Designing a small helical binder for an archaeal SHSP domain

This site poses a problem of mixed chemistry. It spreads over helices, strands and loops, with oily side chains lying close to acidic and basic ones. A binder can gain by covering the oily surface, but any polar group it buries along the way loses its water and needs a new partner.

The target is an SHSP (small heat shock protein) domain-containing protein from Thermoprotei, possibly one domain of it, with the sequence: MFESRRRRRKDILEIIKEFEEALEREFEEIFDRFLSHYETKSMWCSDGTLEPLVEVKEEEDKYLITVDLPLANLKTLSITGKYNVVEIRCQLKKDVRLDRWVIQRQTTFREYRKAVELPEDADVSKFQVRKYENFSIIEIVVPKKFRSLHELR

The starting design is a 67-residue minibinder built from three helices: MNFFSYLEFREIMLEELKKNGLYSDEDYFLLHLFWSAFYPYIKNEDDFNAFLSGAIDVIIKYKEKNQ

This is the structural model for those sequences.
């Protein structure tokens, strides 16, 4: 083998460290750019409202809405249904201010709010709610109104 | 992005927080907040793993600066 030299280049550990530092800078820049754009959308409102993550699953006779509400005070949960829209509101257990992050310096988050639109066959007036307080998750079960005539008995 | 279900993503995020000594509700709230901002841009498992590693590192650095 040969070697060279006084230095071939950087050793492998140094290269890995430089790569990790570049990745960290890149993610911080992505966060900065995205969060600047975010203030112009509905996800994070300047009035301290936050949209929770929601998953809607369709089953044969119902829709299941799973809502992830970390840090929520589920005793303040308010769910209303009108037409094909389910609206969820819930306060946080405490105000959260990210003023040490350059990106979110002036926003104090106080509550979750989300409107979930379901297909027209959802009977939103008959929704049922399960709270899973240990996980800060709720499930909203919305039955379907009526199936096609082919499926009626 | 649909290579995992929502609950699978959540479980992975919670486990990774625990591996890094981040046990509080505030820790998950921060990770969830970052996830809600970035999930539309994550196209595969490699993107998700890179996001998760970077976001947790940012959370750790945030907490260290505020001691």

All structures and outcomes here are computed predictions, and none comes from an assay. Each trial alters the working design, the best so far, and is judged against it. Substitutions are always in the binder, and target residues are identified as such.

Trial 1 is N66->E. N66, in helix 3, hydrogen-bonds to target R100. The modeled complex suggests that binding is essentially unchanged. E66 finds no lasting partner, even though an acid might be expected to pair with arginine, so the original bond probably contributes little. The working design keeps N66.

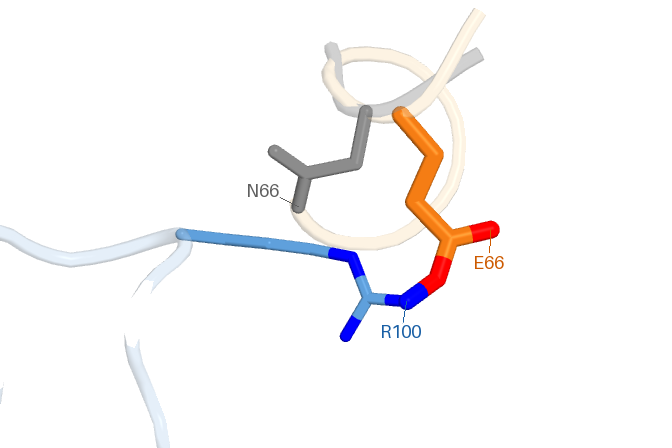
N66->E near target R100, with the old side chain gray, the new one orange and target residues blue. In every panel, a dashed line is a polar contact in that particular model; the text follows the consensus of the predictions, so the two can differ.

Trial 2 is R10->Q. R10, in helix 1, forms a salt bridge with target D68, hydrogen-bonds to the backbone of target F135 and lies against target I137. The predicted effect on binding is unfavorable. Q10 still hydrogen-bonds to D68 and touches I137, but the charge pairing and the backbone bond are gone. A neutral amide seems a poor replacement for a cation here, and R10 stays.

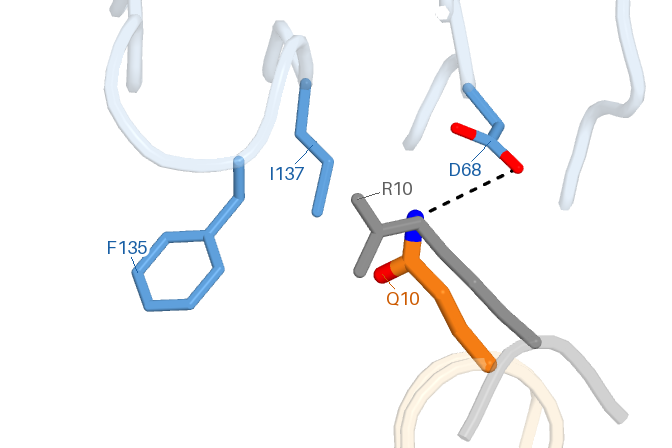
R10->Q with target D68, F135 and I137.

Trial 3 is F29->Y. F29, in helix 2, sits among target L50, P70, L71, L92 and V96. With tyrosine in place, the target is predicted to be engaged less well. The binder shifts, Y29 retains only P70 and L71, and binder Y6 loses its backbone hydrogen bond to target E55. The likely cause is that this nonpolar pocket has neither room nor a partner for a hydroxyl.

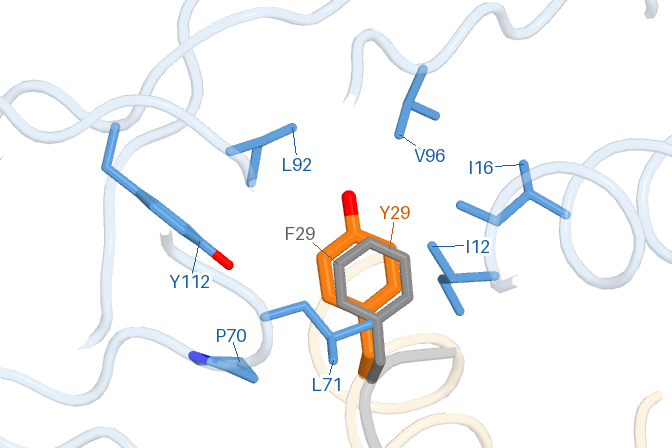
F29->Y with target residues including P70, L71, L92 and V96.

Trial 4 is F29->L, again at the ring that fills the pocket around target P70 and L71. This variant has lower predicted affinity. The binder cannot be placed reliably, so there are no new contacts to interpret. Leucine is oily but smaller and branched, and taken with the tyrosine result this suggests that the pocket selects for shape as well as hydrophobicity. F29 is retained.

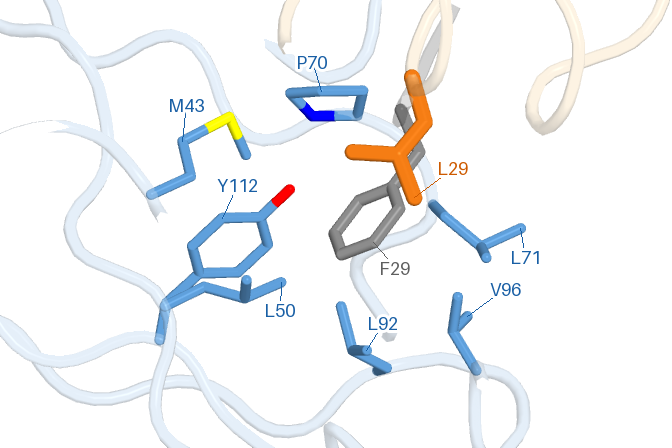
F29->L with target residues including L50, P70, L71, L92 and V96.

Trial 5 is E26->Y. Binder E26, in helix 2, touches target L71 and makes a salt bridge with target K94. The calculation suggests unchanged binding. Y26 gives up both and rests on target V96, perhaps trading a charge pair for a nonpolar contact of similar worth. The substitution is not carried forward.

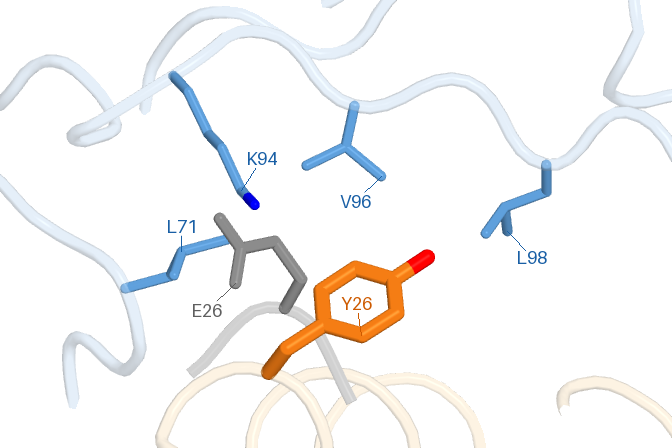
E26->Y with target L71, K94, V96 and L98.

Trial 6 is L7->K + R10->Q + D25->N. L7 grazes target I137, R10 pairs with target D68, and D25, in helix 2, pairs with target K93. The model suggests that the combination greatly loosens binding, and it yields no dependable arrangement of the complex. Removing salt bridges while putting a charge beside an isoleucine is plausibly costly. R10->Q is already unfavorable alone, but the further loss cannot be divided between the other substitutions. All are discarded.

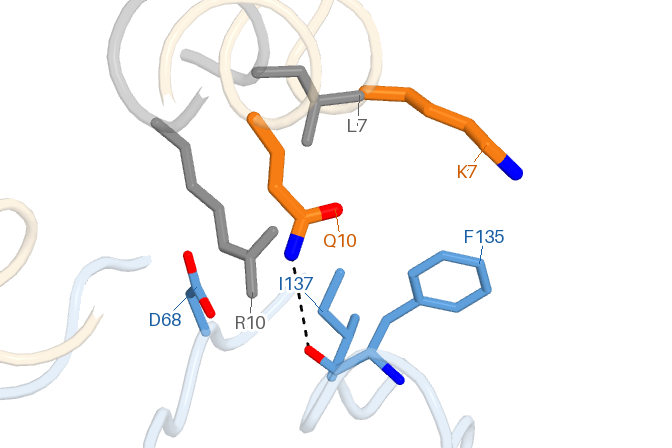
R10->Q and L7->K with target D68, F135 and I137.

Trial 7 is Y62->L. Y62, in helix 3, lies against target R100 and W101. The computed effect on binding is about nil. L62 leaves both and only brushes target E28, which implies that the tyrosine ring is adding little. The working design is unchanged.

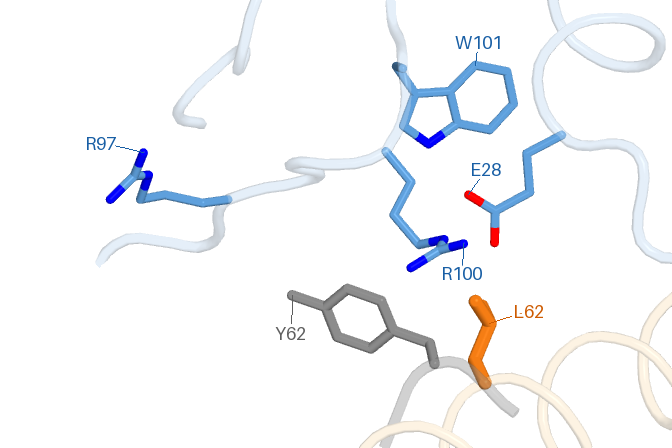
Y62->L with target E28, R97, R100 and W101.

Trial 8 is L33->I + F51->Y + K61->I. L33, in helix 2, contacts target W44. In helix 3, F51 has no consistent target contact and K61 forms a salt bridge with target E24. With these substitutions, the target is predicted to be held less well. I33 still meets W44, Y51 remains out of contact, and I61 just skims target E20. Binder W35 and S36 also lose target L53, and binder F38 loses target F34. The missing salt bridge or a poorer seating of helix 2 could be responsible, but no substitution is isolated, and none is kept.

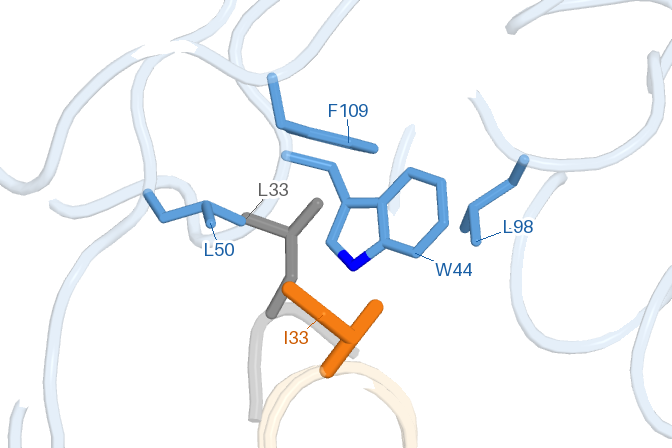
L33->I with target W44, L50, L98 and F109.

Trial 9 is R10->K, at the arginine that links target D68 to the backbone of target F135. Predicted affinity is higher. K10 preserves the salt bridge and the backbone bond, and lies against target D68, F135 and I137. Binder Y6 and L7 settle onto I137, although Y6 loses target E55. Lysine keeps the charge that glutamine lacks, and its compact tip may let helix 1 fit more closely than arginine does. K10 enters the working design.

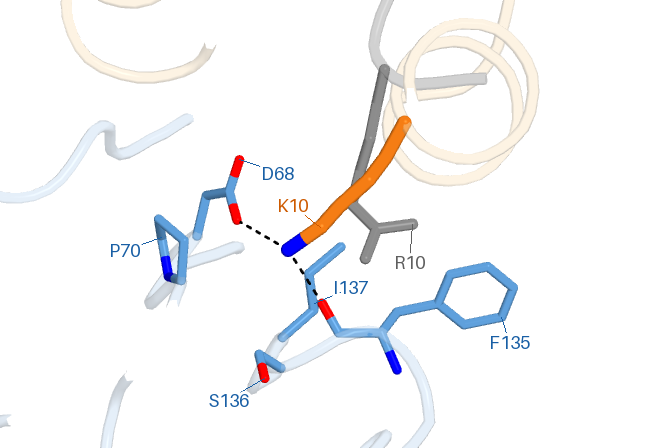
R10->K with target D68, P70, F135, S136 and I137.

Trial 10 is F34->L. Binder F34, in helix 2, contacts target F27 and F31. The calculation points to about the same binding. L34 keeps F31 and reaches target F19 and W101, while binder V58 picks up target L23. In this setting a smaller nonpolar side chain apparently finds enough alternative contact to compensate. The working design keeps F34.

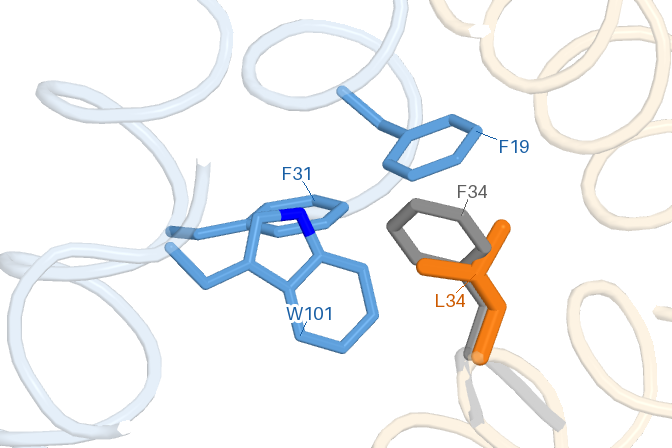
F34->L with target F19, F31 and W101.

Trial 11 is S36->K. In the working design, S36 of helix 2 makes only glancing contact with target M43 and L53. The modeled complex suggests that lysine weakens binding. K36 lies along both residues and hydrogen-bonds to the backbone of target E51, yet binder H32 loses target D68, and contacts with target Y38 and F27 also disappear. A long, charged side chain may gain local contacts while unseating its neighbors. S36 stays.

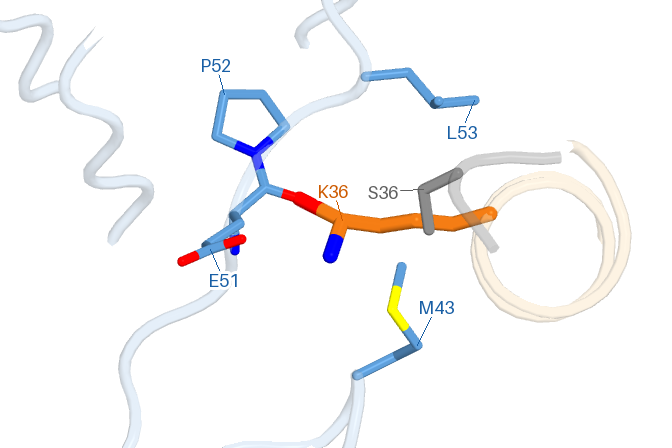
S36->K with target M43, E51, P52 and L53.

Trial 12 is K10->G + E26->R + F34->Q. K10 pairs with target D68, binder E26 pairs with target K94, and binder F34 contacts target F27 and F31. The predicted effect is strongly unfavorable, and no trustworthy binding geometry emerges. Each change has a plausible cost: glycine removes a cation and weakens a helix, arginine faces a like charge, and glutamine brings a polar group to an aromatic patch. Their shares are unknown, and the set is dropped.

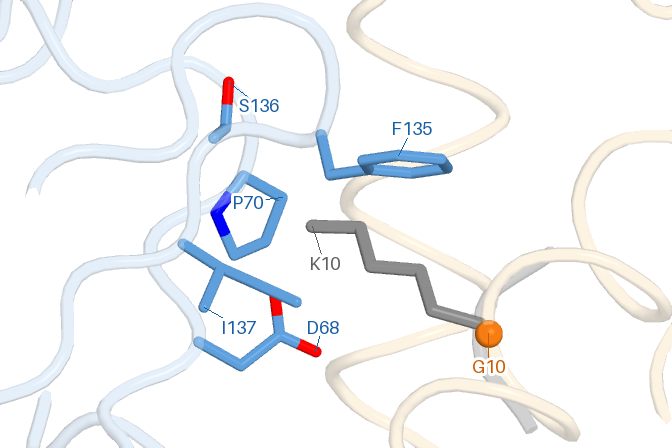
K10->G with target D68, P70, F135, S136 and I137.

Trial 13 is Y62->D. In the current model, Y62 rests against target F27. With aspartate in place, the target is predicted to be engaged better. D62 forms a salt bridge with target R100 and touches target W101, and binder F34 gains W101 too. Since leucine here makes no difference, the benefit probably comes from the charge pairing more than from removing the ring. D62 joins K10 in the working design.

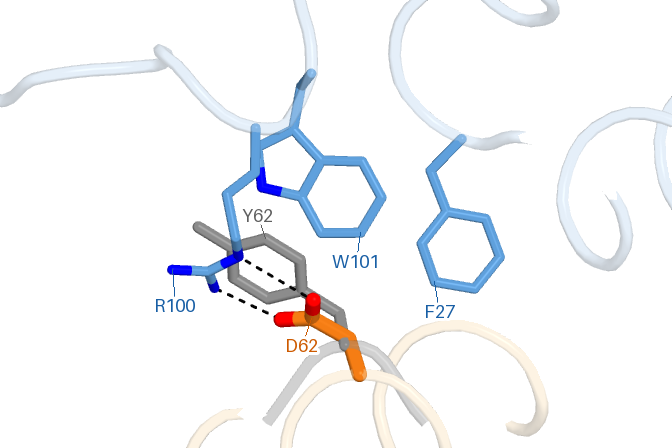
Y62->D with target F27, R100 and W101.

Trial 14 is F34->L on this new background, where binder F34 contacts target F19, F31 and W101. The variant has lower predicted affinity. L34 keeps F19 and F31 but falls short of W101, and binder E26 loses target L71. In trial 10 leucine gains W101, whereas here it gives W101 up, which may explain why the same substitution fares differently. F34 remains in place.

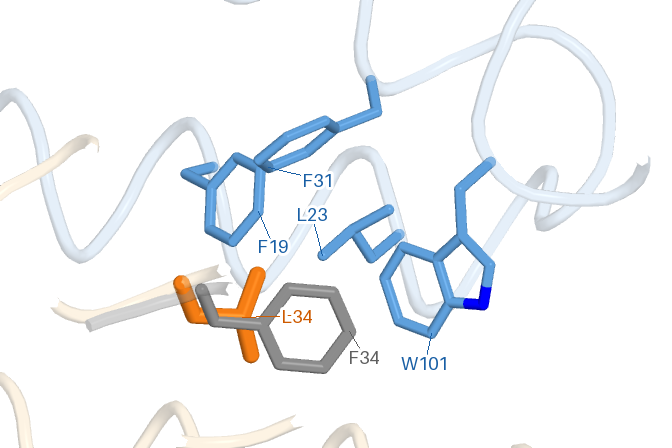
F34->L with target F19, L23, F31 and W101.

Trial 15 is E26->D + K61->E + D62->Y. Binder E26 touches target L71 and pairs with target K94, K61 pairs with target E24, and D62 pairs with target R100. The calculation suggests poorer binding. D26 keeps its salt bridge but loses L71, E61 lies against target L23, and Y62 contacts target F27 and R100. The charge pairs of both helix 3 residues are gone, and E61 brings an acid near acidic target residues. These are likely costs, though the trial cannot separate them, and the variant is set aside.

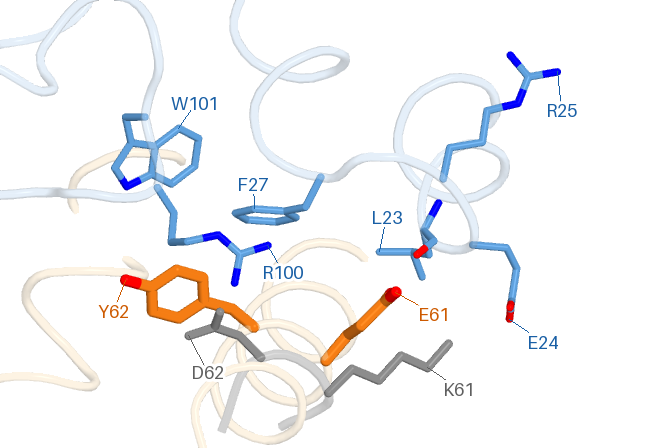
D62->Y and K61->E with target residues including L23, E24, F27 and R100.

Trial 16 is V58->A. V58, in helix 3, touches target W101. The modeled complex suggests no real change in binding. A58 meets target F27 instead, and small gains and losses elsewhere seem to cancel. This position appears to tolerate a smaller side chain, but the working design keeps V58.

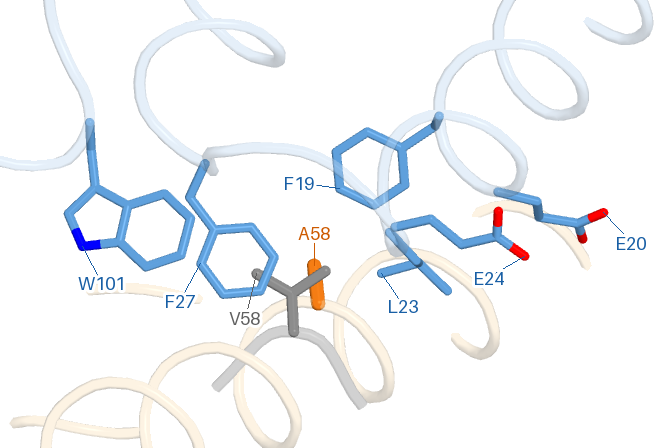
V58->A with target residues including L23, F27 and W101.

Trial 17 is H32->Y + F34->L + Y41->L, all in helix 2. H32 contacts target M43, D68 and P70, binder F34 contacts target F19, F31 and W101, and Y41 hydrogen-bonds to the backbone of target Y38. The predicted effect on binding is favorable. Y32 keeps the histidine's partners, adds target L53 and Y112, and hydrogen-bonds to the backbones of target L53 and D68. L34 touches F19 and F31, and L41 lies against target Y38 and T40. Y32 is an attractive explanation because, unlike tyrosine at 29, it finds polar partners. F34->L alone is unfavorable on this background, but neither of the other substitutions is tested alone, so the credit belongs to the set. All three are carried forward.

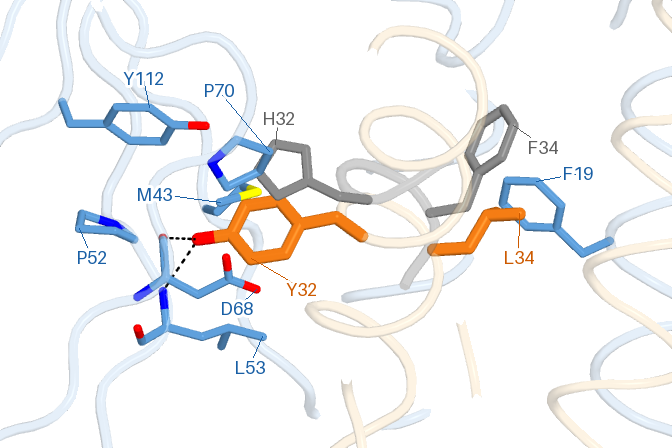
H32->Y and F34->L with target residues including F19, L53, D68, P70 and Y112.

The best design overall therefore carries R10->K + H32->Y + F34->L + Y41->L + Y62->D. Its interface is modeled with confidence, and its predicted binding is far better than that of the start. Its sequence is: MNFFSYLEFKEIMLEELKKNGLYSDEDYFLLYLLWSAFYPLIKNEDDFNAFLSGAIDVIIKDKEKNQ

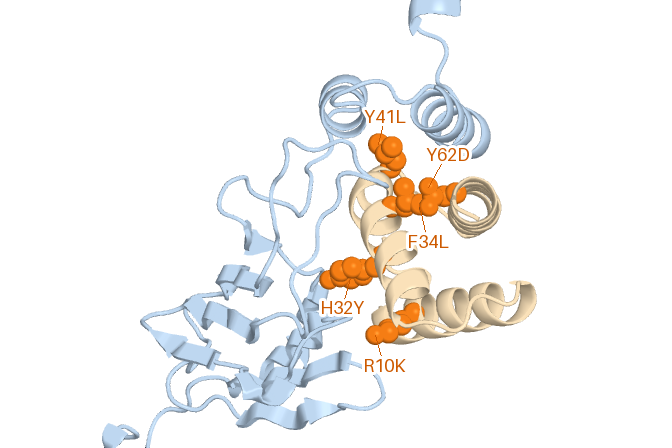
The final complex, with the target pale blue, the binder pale orange and side chains that differ from the start as orange spheres.

For this target, the predictions favor phenylalanine at binder position 29, in the pocket around target L50, P70 and L71. They favor a cation at 10 facing target D68, with lysine ahead of arginine, and aspartate at 62 facing target R100. They also favor, as a set, tyrosine at 32 reaching the target backbone and leucines at 34 and 41 against the target's aromatic residues. Binder Y6 and Y28 near target D68, D25 near target K93, and K61 near target E24 support the modeled interface, though none is tested alone. Positions 26, 58 and 66 each tolerate the single substitution tried.

The predictions argue against adding a hydroxyl or shrinking the side chain at 29, removing the charge at 10, placing lysine at 36, and breaking several salt bridges at once. At 34, they favor a nonpolar side chain whose size is chosen together with the rest of the design.